The surface we want to cover is a stretch of beta strands and loops on a TfoX/Sxy family protein. It is rich in methionines, whose flexible, oily side chains can mould around a partner, and it also carries several arginines. Our binder is a 65-residue miniprotein with three helices.

Here is the target: MAYDEGTAARVRRLLAGQRHVAEKKMMGGLCFMVDNVMCCTISGRGGMLFRVGPEAHAGMLKKPHTSPMEMRGRIMTGFVRVSDEGTRTEAGLRVWVKRALDFVATMPAKPPAKKAAPRTAAPTSTKAKAPPRGRVRTGLRR

And here is the starting binder: QDFEDFDEGNPDILLAILFMIYDDMDNPSPEILRDFGELMEALEDEDVKEAARVVKRLIRRYKAQ

Here is the predicted structure of the unmutated complex.
């Protein structure tokens, strides 16, 4: 089967403000990557999977229409399945997409393609670039 | 389906492939179930090279079914 195209259009709209969104079509499903990090997927068999992270995991499973992602009796911590009912409304889907984006925003945006050897690179003195820790320096809050 | 050009150095791509294959199968063979377990372990160990190796084997077995 194939993923629900209507749901995909809704997710695209919710992600329109993100800069680096990539879609990977796999096995009739659709995976949304944000900054090279998996954010959520639409199953070809119905429902979605959201990456909420290990700390939010248990609390998110208390929400309605959720179930753990379980493989061979092992729960995949940090991932929550949400049935079609849980994402049917715009508000429902929006909340879940925001939960996933909130977690992805906490992940280090390090490029996976590192150079040569791990640490034989130049001295650390060349590492003093772009020290603006996360552009939260808007000057208005905190 | 379409596994030709995946970034095998990106563990999130490998994880997405795991979820998509798992979600697509009703009755996976014992070999595929073993591949799922090995892949989950490699990803938890952050052994991306091993995870990529297992993903390629999983894809091959999946396509053969």
């Amino acid at each position: 089967m194939a993923y629900d195209e209507g749901t995909a259009a809704r997710v695209r709209r919710l992600l329109a403000g993100q800069r680096h969104v990539a879609e990977k079509k796999m096995m009739g499903g659709l995976c949304f990557m944000v900054d090279n990090v998996m954010c959520c997927t639409i199953s070809g068999r119905g429902g979605m999977l959201f990456r909420v992270g290990p700390e939010a995991h248990a609390g998110m499973l208390k929400k309605p229409h959720t179930s753990p992602m379980e493989m061979r009796g092992r729960i995949m911590t940090g991932f929550v399945r949400v049935s079609d009912e849980g994402t049917r409304t715009e508000a429902g889907l929006r909340v879940w997409v925001k939960r996933a984006l909130d977690f992805v925003a906490t992940m280090p945006a390090k490029p996976p393609a590192k150079k040569a050897a791990p640490r034989t690179a130049a001295p650390t003195s060349t590492k003093a670039k772009a020290p603006p820790r996360g552009r939260v320096r808007t000057g208005l809050r905190r | 389906q379409d596994f030709e050009d995946f970034d095998e150095g990106n563990p999130d791509i490998l994880l997405a492939i795991l979820f998509m294959i798992y979600d697509d199968m009703d009755n996976p063979s014992p070999e595929i179930l073993r591949d799922f377990g090995e892949l989950m372990e490699a990803l938890e160990d952050e052994d991306v090279k091993e995870a990529a190796r297992v993903v390629k084997r999983l894809i091959r077995r999946y396509k053969a079914q």

Every structure and outcome I describe is computed, by predicting the complex and judging its interface, and none is measured.

At the start, the binder's first helix lays hydrophobic side chains across the strands. Its second helix meets the target around M71, R72, R74 and M76, and its third touches target M27. Each trial makes one or more replacements in the binder and is compared with the running best.

Trial 1 pairs F3->K with F19->M. Binder F3, in a loop, rests on target M27, while F19, in the first helix, sits among target M38, L49, M69, M71, M76 and F79. For this pair, the model expects binding to hold about level, and the starting design stays. The binder shifts, K3 finds no steady partner, and M19 keeps the pocket contacts except M38 and M71. Methionine may be a passable substitute in this pose.

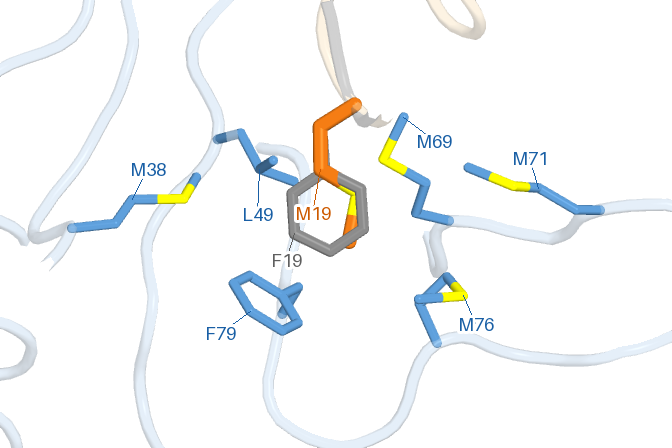
F19->M among target M38, L49, M69, M71, M76 and F79, with the old binder laid onto the new pose, the old side chain gray, the new one orange and target residues blue. The close-ups each come from a single predicted structure, whose polar contacts are dashed; the discussion ignores those that don't recur across predictions.

Trial 2 is E41->D, in the second helix, where the glutamate only grazes target R74. I'd call this a big winner for predicted binding, and it becomes the running best. D41 forms a salt bridge with R74, the pose shifts, and binder L33 loses its backbone hydrogen bond to target R72. The charge is unchanged, so I infer that the shorter side chain places it better.

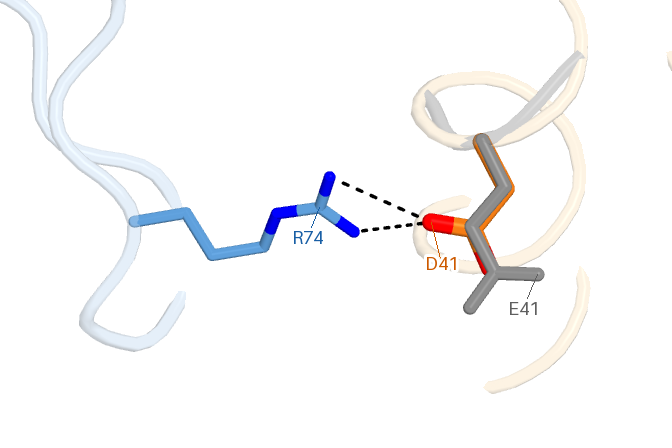
E41->D beside target R74, with the old binder laid onto the new pose.

Trial 3 combines D12->N and Y22->H in the first helix with M40->R in the second. D12 touches target V37 and M38, hydrogen bonds to the M38 backbone and pairs with R51. Y22 lies against target M71 and R72, bonding to the R72 backbone, and M40 touches target M71 and R74. The computed verdict is beneficial, and all three carry forward.

N12 trades the salt bridge for a hydrogen bond to target R51 and adds one to the N36 backbone. H22 settles on target M69 and M71. R40 lies along target M71, R74 and M76 and bonds to the M71 backbone, which may offset having its positive charge near R74. Binder L18 also gains target M76, and binder F36 gains M71. I can't credit any one replacement.

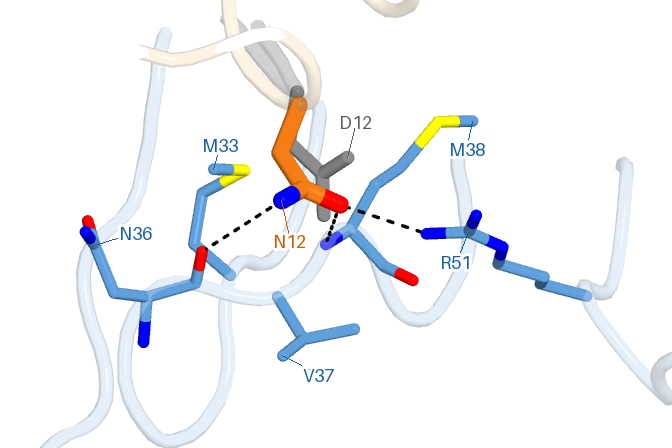
D12->N with target M33, N36, V37, M38 and R51.

Trial 4 is R40->H, at the arginine that spans target M71, R74 and M76. For this variant, the interface is predicted to bind far worse. H40 touches only M76, and the bond to the M71 backbone is gone. Histidine probably lacks the length and flexibility to follow this stretch of the target.

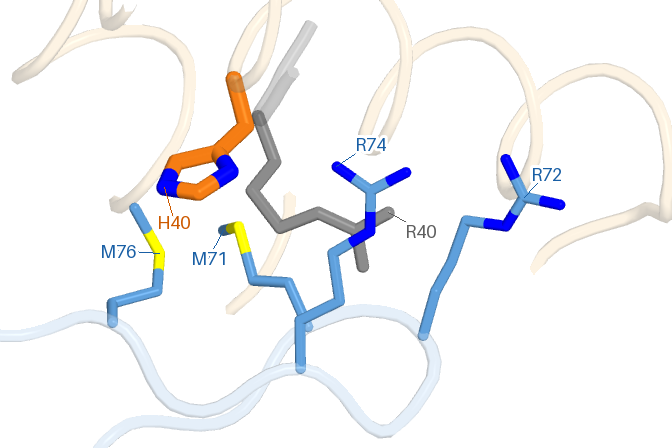
R40->H with target M71, R72, R74 and M76.

Trial 5 makes D2->Q, F19->W and D23->W. Loop residue D2 brushes target K25 and M26, and F19 fills its hydrophobic pocket. D23, in the first helix, hydrogen bonds to target S43, pairs with R81 and bonds through its backbone to R45. The outcome is a large predicted loss of binding. The model cannot place the binder reliably, so there are no new contacts to read. Crowding by the tryptophans and loss of the salt bridge are both plausible causes.

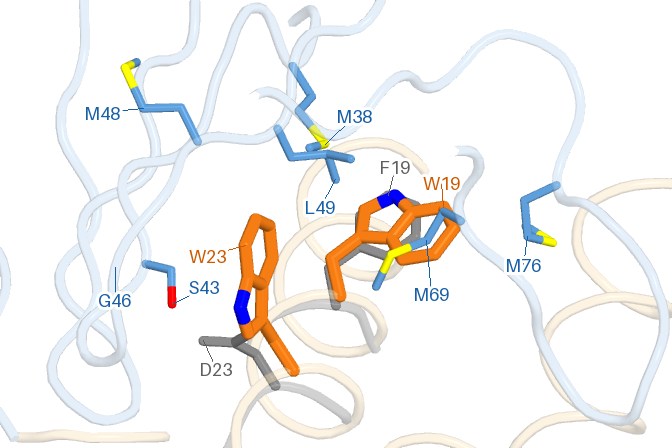
F19->W and D23->W with target M38, S43, G46, M48, L49, M69 and M76.

Trial 6 changes only the pocket residue, F19->V, where the ring reaches from target M38 and L49 to M69, M71, M76 and F79. The model expects binding to fall. V19 keeps M38, L49 and M69 but loses the rest. Valine is hydrophobic, but apparently too small to fill the space.

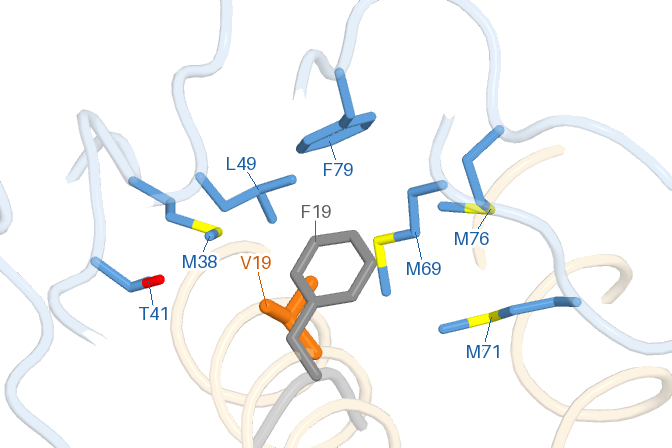
F19->V among target M38, T41, L49, M69, M71, M76 and F79.

Trial 7 joins F3->R with R40->D. F3 now rests on target M26 and M27, and R40 holds the target M71 backbone. I'd call this pair a heavy loser for predicted binding. R3 makes no lasting contact. D40 gives up the arginine's packing and pairs with target R74, while binder D41 loses its own bridge to R74. The new acid seems merely to take over its neighbour's partner, though either replacement could contribute.

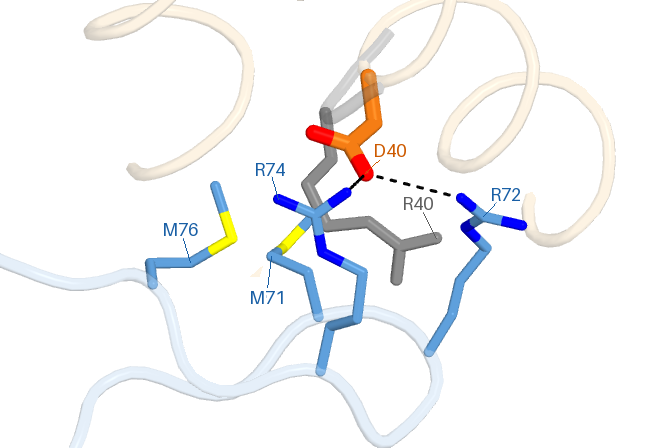
R40->D with target M71, R72, R74 and M76.

Trial 8 tries I17->Y with F19->V, both in the first helix. I17 touches target M26, and F19 occupies the pocket. The modelled verdict is detrimental. Y17 reaches target M27 as well as M26, but V19 again misses M71, M76 and F79. The extra contact apparently cannot make up for an underfilled pocket.

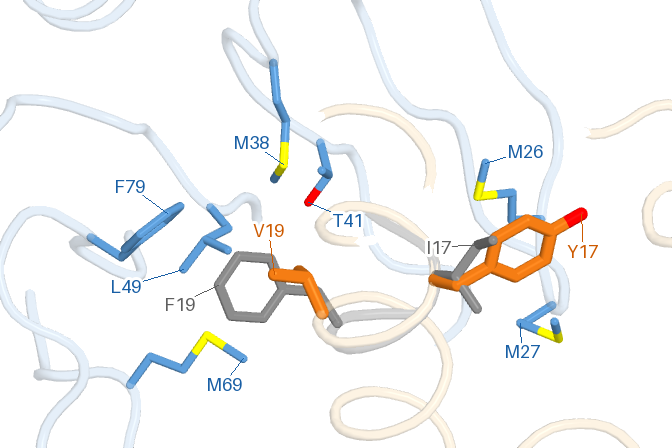
F19->V and I17->Y with target M26, M27, M38, T41, L49, M69 and F79.

Trial 9 is L18->V, at a first-helix leucine touching target M71 and M76. This interface is expected to bind far worse. V18 keeps only M71, and binder R40 stops packing against that methionine. My inference is that leucine helps organize its neighbours around M71; valine is shorter and also less comfortable in a helix.

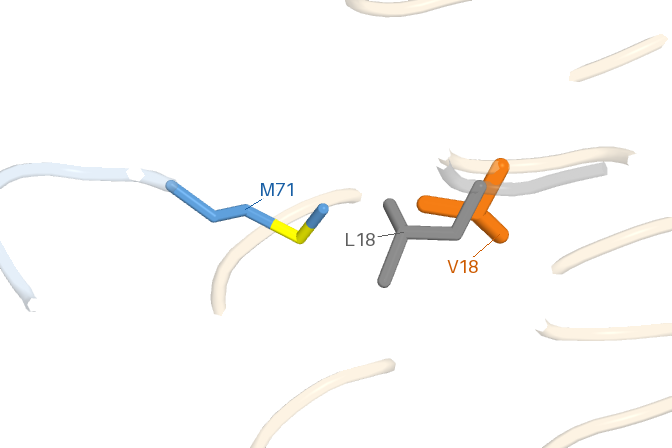
L18->V beside target M71, with the old binder laid onto the new pose.

Trial 10 is H22->M, where the histidine lies on target M69 and M71. The outcome is a large loss of computed binding. M22 touches the same two residues, but binder F19 loses target M71. A flat ring may support the local packing better, although the contacts hardly explain so large an effect.

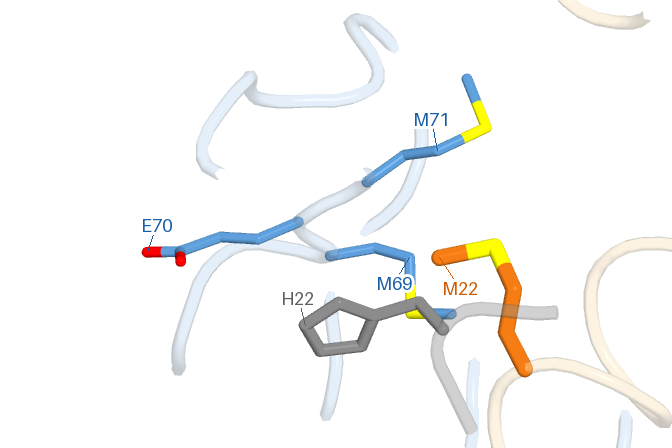
H22->M with target M69, E70 and M71.

Trial 11 makes N12->D, I13->M and R40->M. N12 bonds to target N36, M38 and R51, its neighbour I13 touches target K24 and M33, and R40 spans target M71, R74 and M76. The model expects binding to stay about the same, so the running best stands. D12 restores the salt bridge to target R51, M13 adds target M26, and M40 covers target M71, R72, R74 and M76. A long neutral side chain may serve at position 40, though gains and losses could be cancelling.

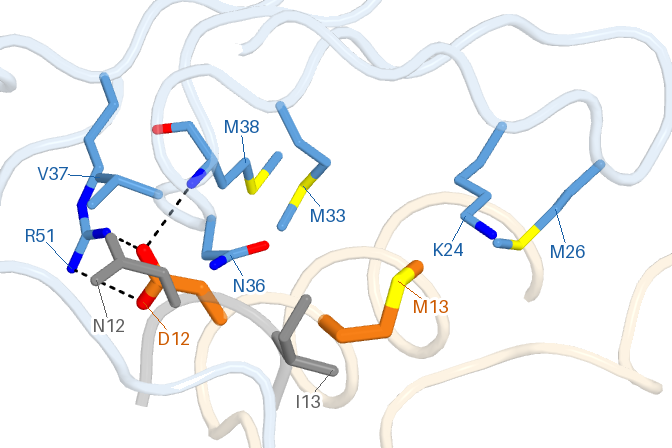
N12->D and I13->M with target K24, M26, M33, N36, V37, M38 and R51.

Trial 12 is E44->Q, at a second-helix glutamate that just skims target I75. I'd call it a loser for predicted binding. Q44 lightly brushes target I75 and M76, and binder L18 loses M76. Those contacts explain little; perhaps a negative charge helps near target R74, which E44 paired with at the start.

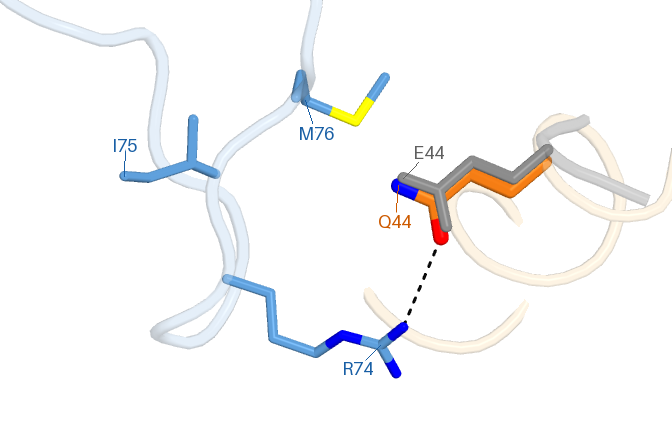
E44->Q with target R74, I75 and M76.

Trial 13 brings D7->F, N12->D and F19->K. Loop residue D7 has no regular partner, N12 bonds to target N36, M38 and R51, and F19 sits in the pocket. The computed verdict is strongly detrimental, and no dependable bound arrangement emerges. I suspect the lysine, because burying a charge among oily side chains is costly, but this trial doesn't isolate it.

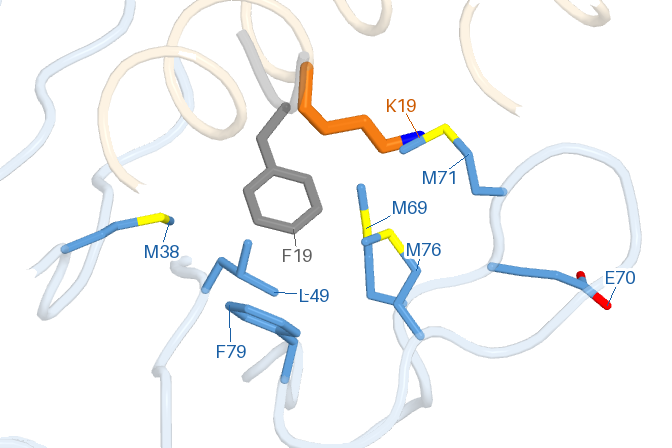
F19->K among target M38, L49, M69, E70, M71, M76 and F79, with the variant laid onto the earlier design's pose.

Trial 14 couples H22->Y with R40->D. Both old residues touch target M71, with H22 also on M69 and R40 on R74 and M76. For this variant, the modelled interface binds far worse. Y22 bonds to the target R72 backbone but leaves M69. D40 pairs with target R74 but loses M76 and the M71 backbone bond. Complementary charge at position 40 again seems insufficient, though the tyrosine may share the blame.

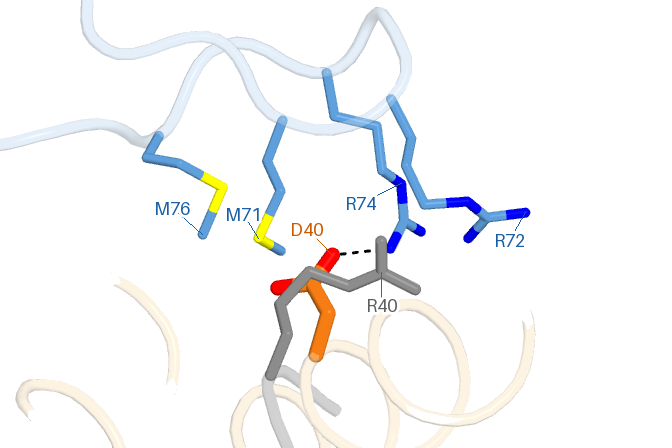
R40->D beside target M71, R72, R74 and M76.

Trial 15 takes F19->M by itself, replacing the ring in the methionine-lined pocket. The outcome is a predicted loss of binding. M19 retains most of the pocket but misses target M71, and binder R40 loses its packing there too. In trial 1 this replacement, with F3->K and in a different pose, made little difference, so its cost appears to depend on the surrounding design.

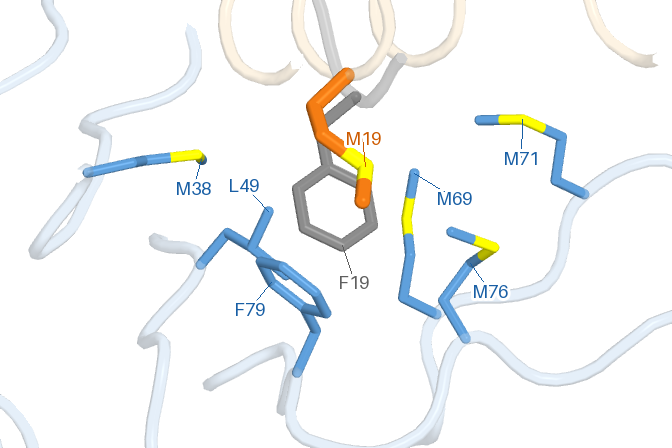
F19->M among target M38, L49, M69, M71, M76 and F79.

Trial 16 is H22->G with R40->M. H22 covers target M69 and M71, and R40 bonds to the M71 backbone. The model expects binding to fall sharply. G22 scarcely reaches target M71, while M40 keeps the packing without the hydrogen bond. Since M40 was tolerated in trial 11, I suspect glycine, which removes the side chain and tends to loosen a helix.

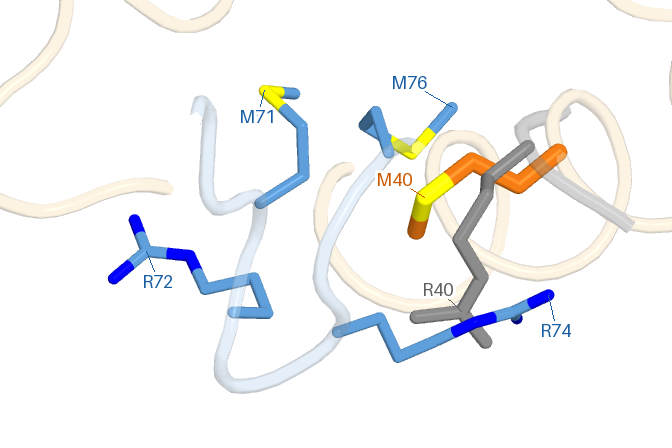
R40->M with target M71, R72, R74 and M76.

Trial 17 makes P11->T, D26->S and Y62->F. P11, in the first helix, has no consistent contact; loop residue D26 pairs with target R45; and Y62, in the third helix, rests on target M27. I'd call this set a loser for expected binding. T11 still has no partner and F62 keeps M27, but S26 only brushes R45. The missing salt bridge is the likeliest cause, though it isn't tested alone.

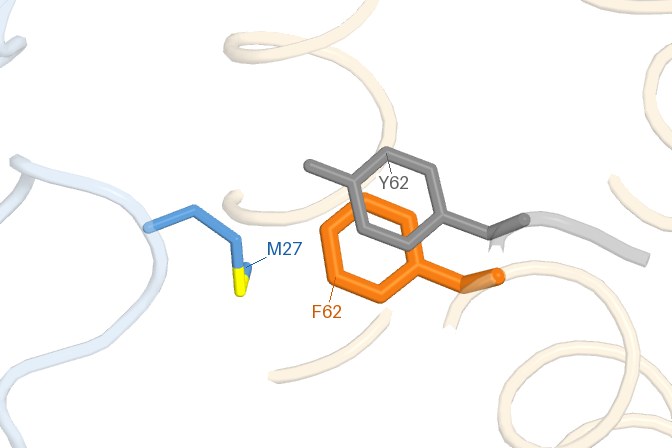
Y62->F beside target M27.

Trial 18 combines I21->A with M25->L. In the running best, first-helix I21 makes no steady contact, and loop residue M25 grazes target R45. The predicted verdict is beneficial, and both are kept. A21 packs against target M27, L25 still only grazes R45, and binder R40 gains a hydrogen bond to the target R72 backbone. The smaller alanine may let the binder settle closer, but I can't separate the two replacements. Binder L18 loses target M76 here, as in many poorer variants, so that contact alone is a weak guide.

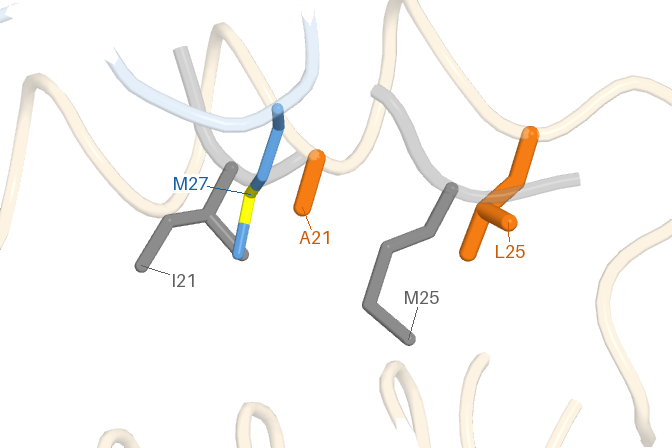
I21->A and M25->L with target M27.

That gives us the overall best design, carrying D12->N, I21->A, Y22->H, M25->L, M40->R and E41->D. Its interface is modelled with confidence, and it is predicted to bind far better than the start.

Here is its sequence: QDFEDFDEGNPNILLAILFMAHDDLDNPSPEILRDFGELRDALEDEDVKEAARVVKRLIRRYKAQ

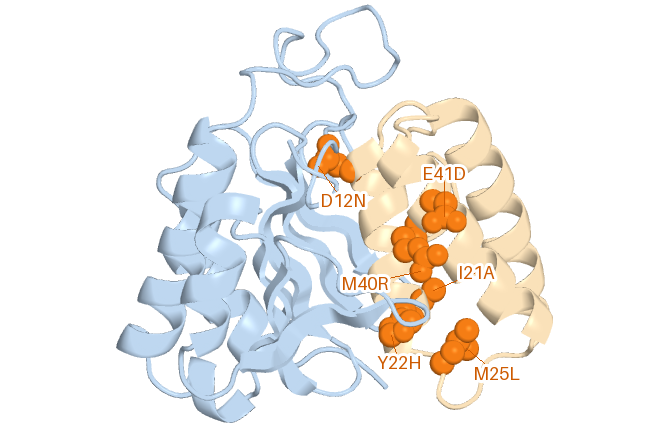
The whole final complex, with the target pale blue, the binder pale orange and the side chains that differ from the start as orange spheres.

So what does this target want? The predictions favor a hydrophobic helix across its strands, with phenylalanine at binder position 19, leucine at 18 and histidine at 22, all gathered around target M71. At binder position 40 they favor a long side chain that lies along target M71, R74 and M76: arginine, or perhaps methionine. Binder position 12 appears to accept asparagine or aspartate facing target R51, and alanine at 21 is favored together with leucine at 25.

Around that core, the predictions favor acids facing the target's arginines. The clearest case is binder D41 at target R74, with E44 nearby; the evidence for binder D23 at target R81 and D26 at target R45 comes only from combined replacements. They argue against shrinking binder positions 18 and 19, methionine at 22, histidine at 40 and neutralizing E44. Less directly, they also discourage lysine or tryptophan at 19, glycine at 22 and aspartate at 40, even though that aspartate makes a salt bridge.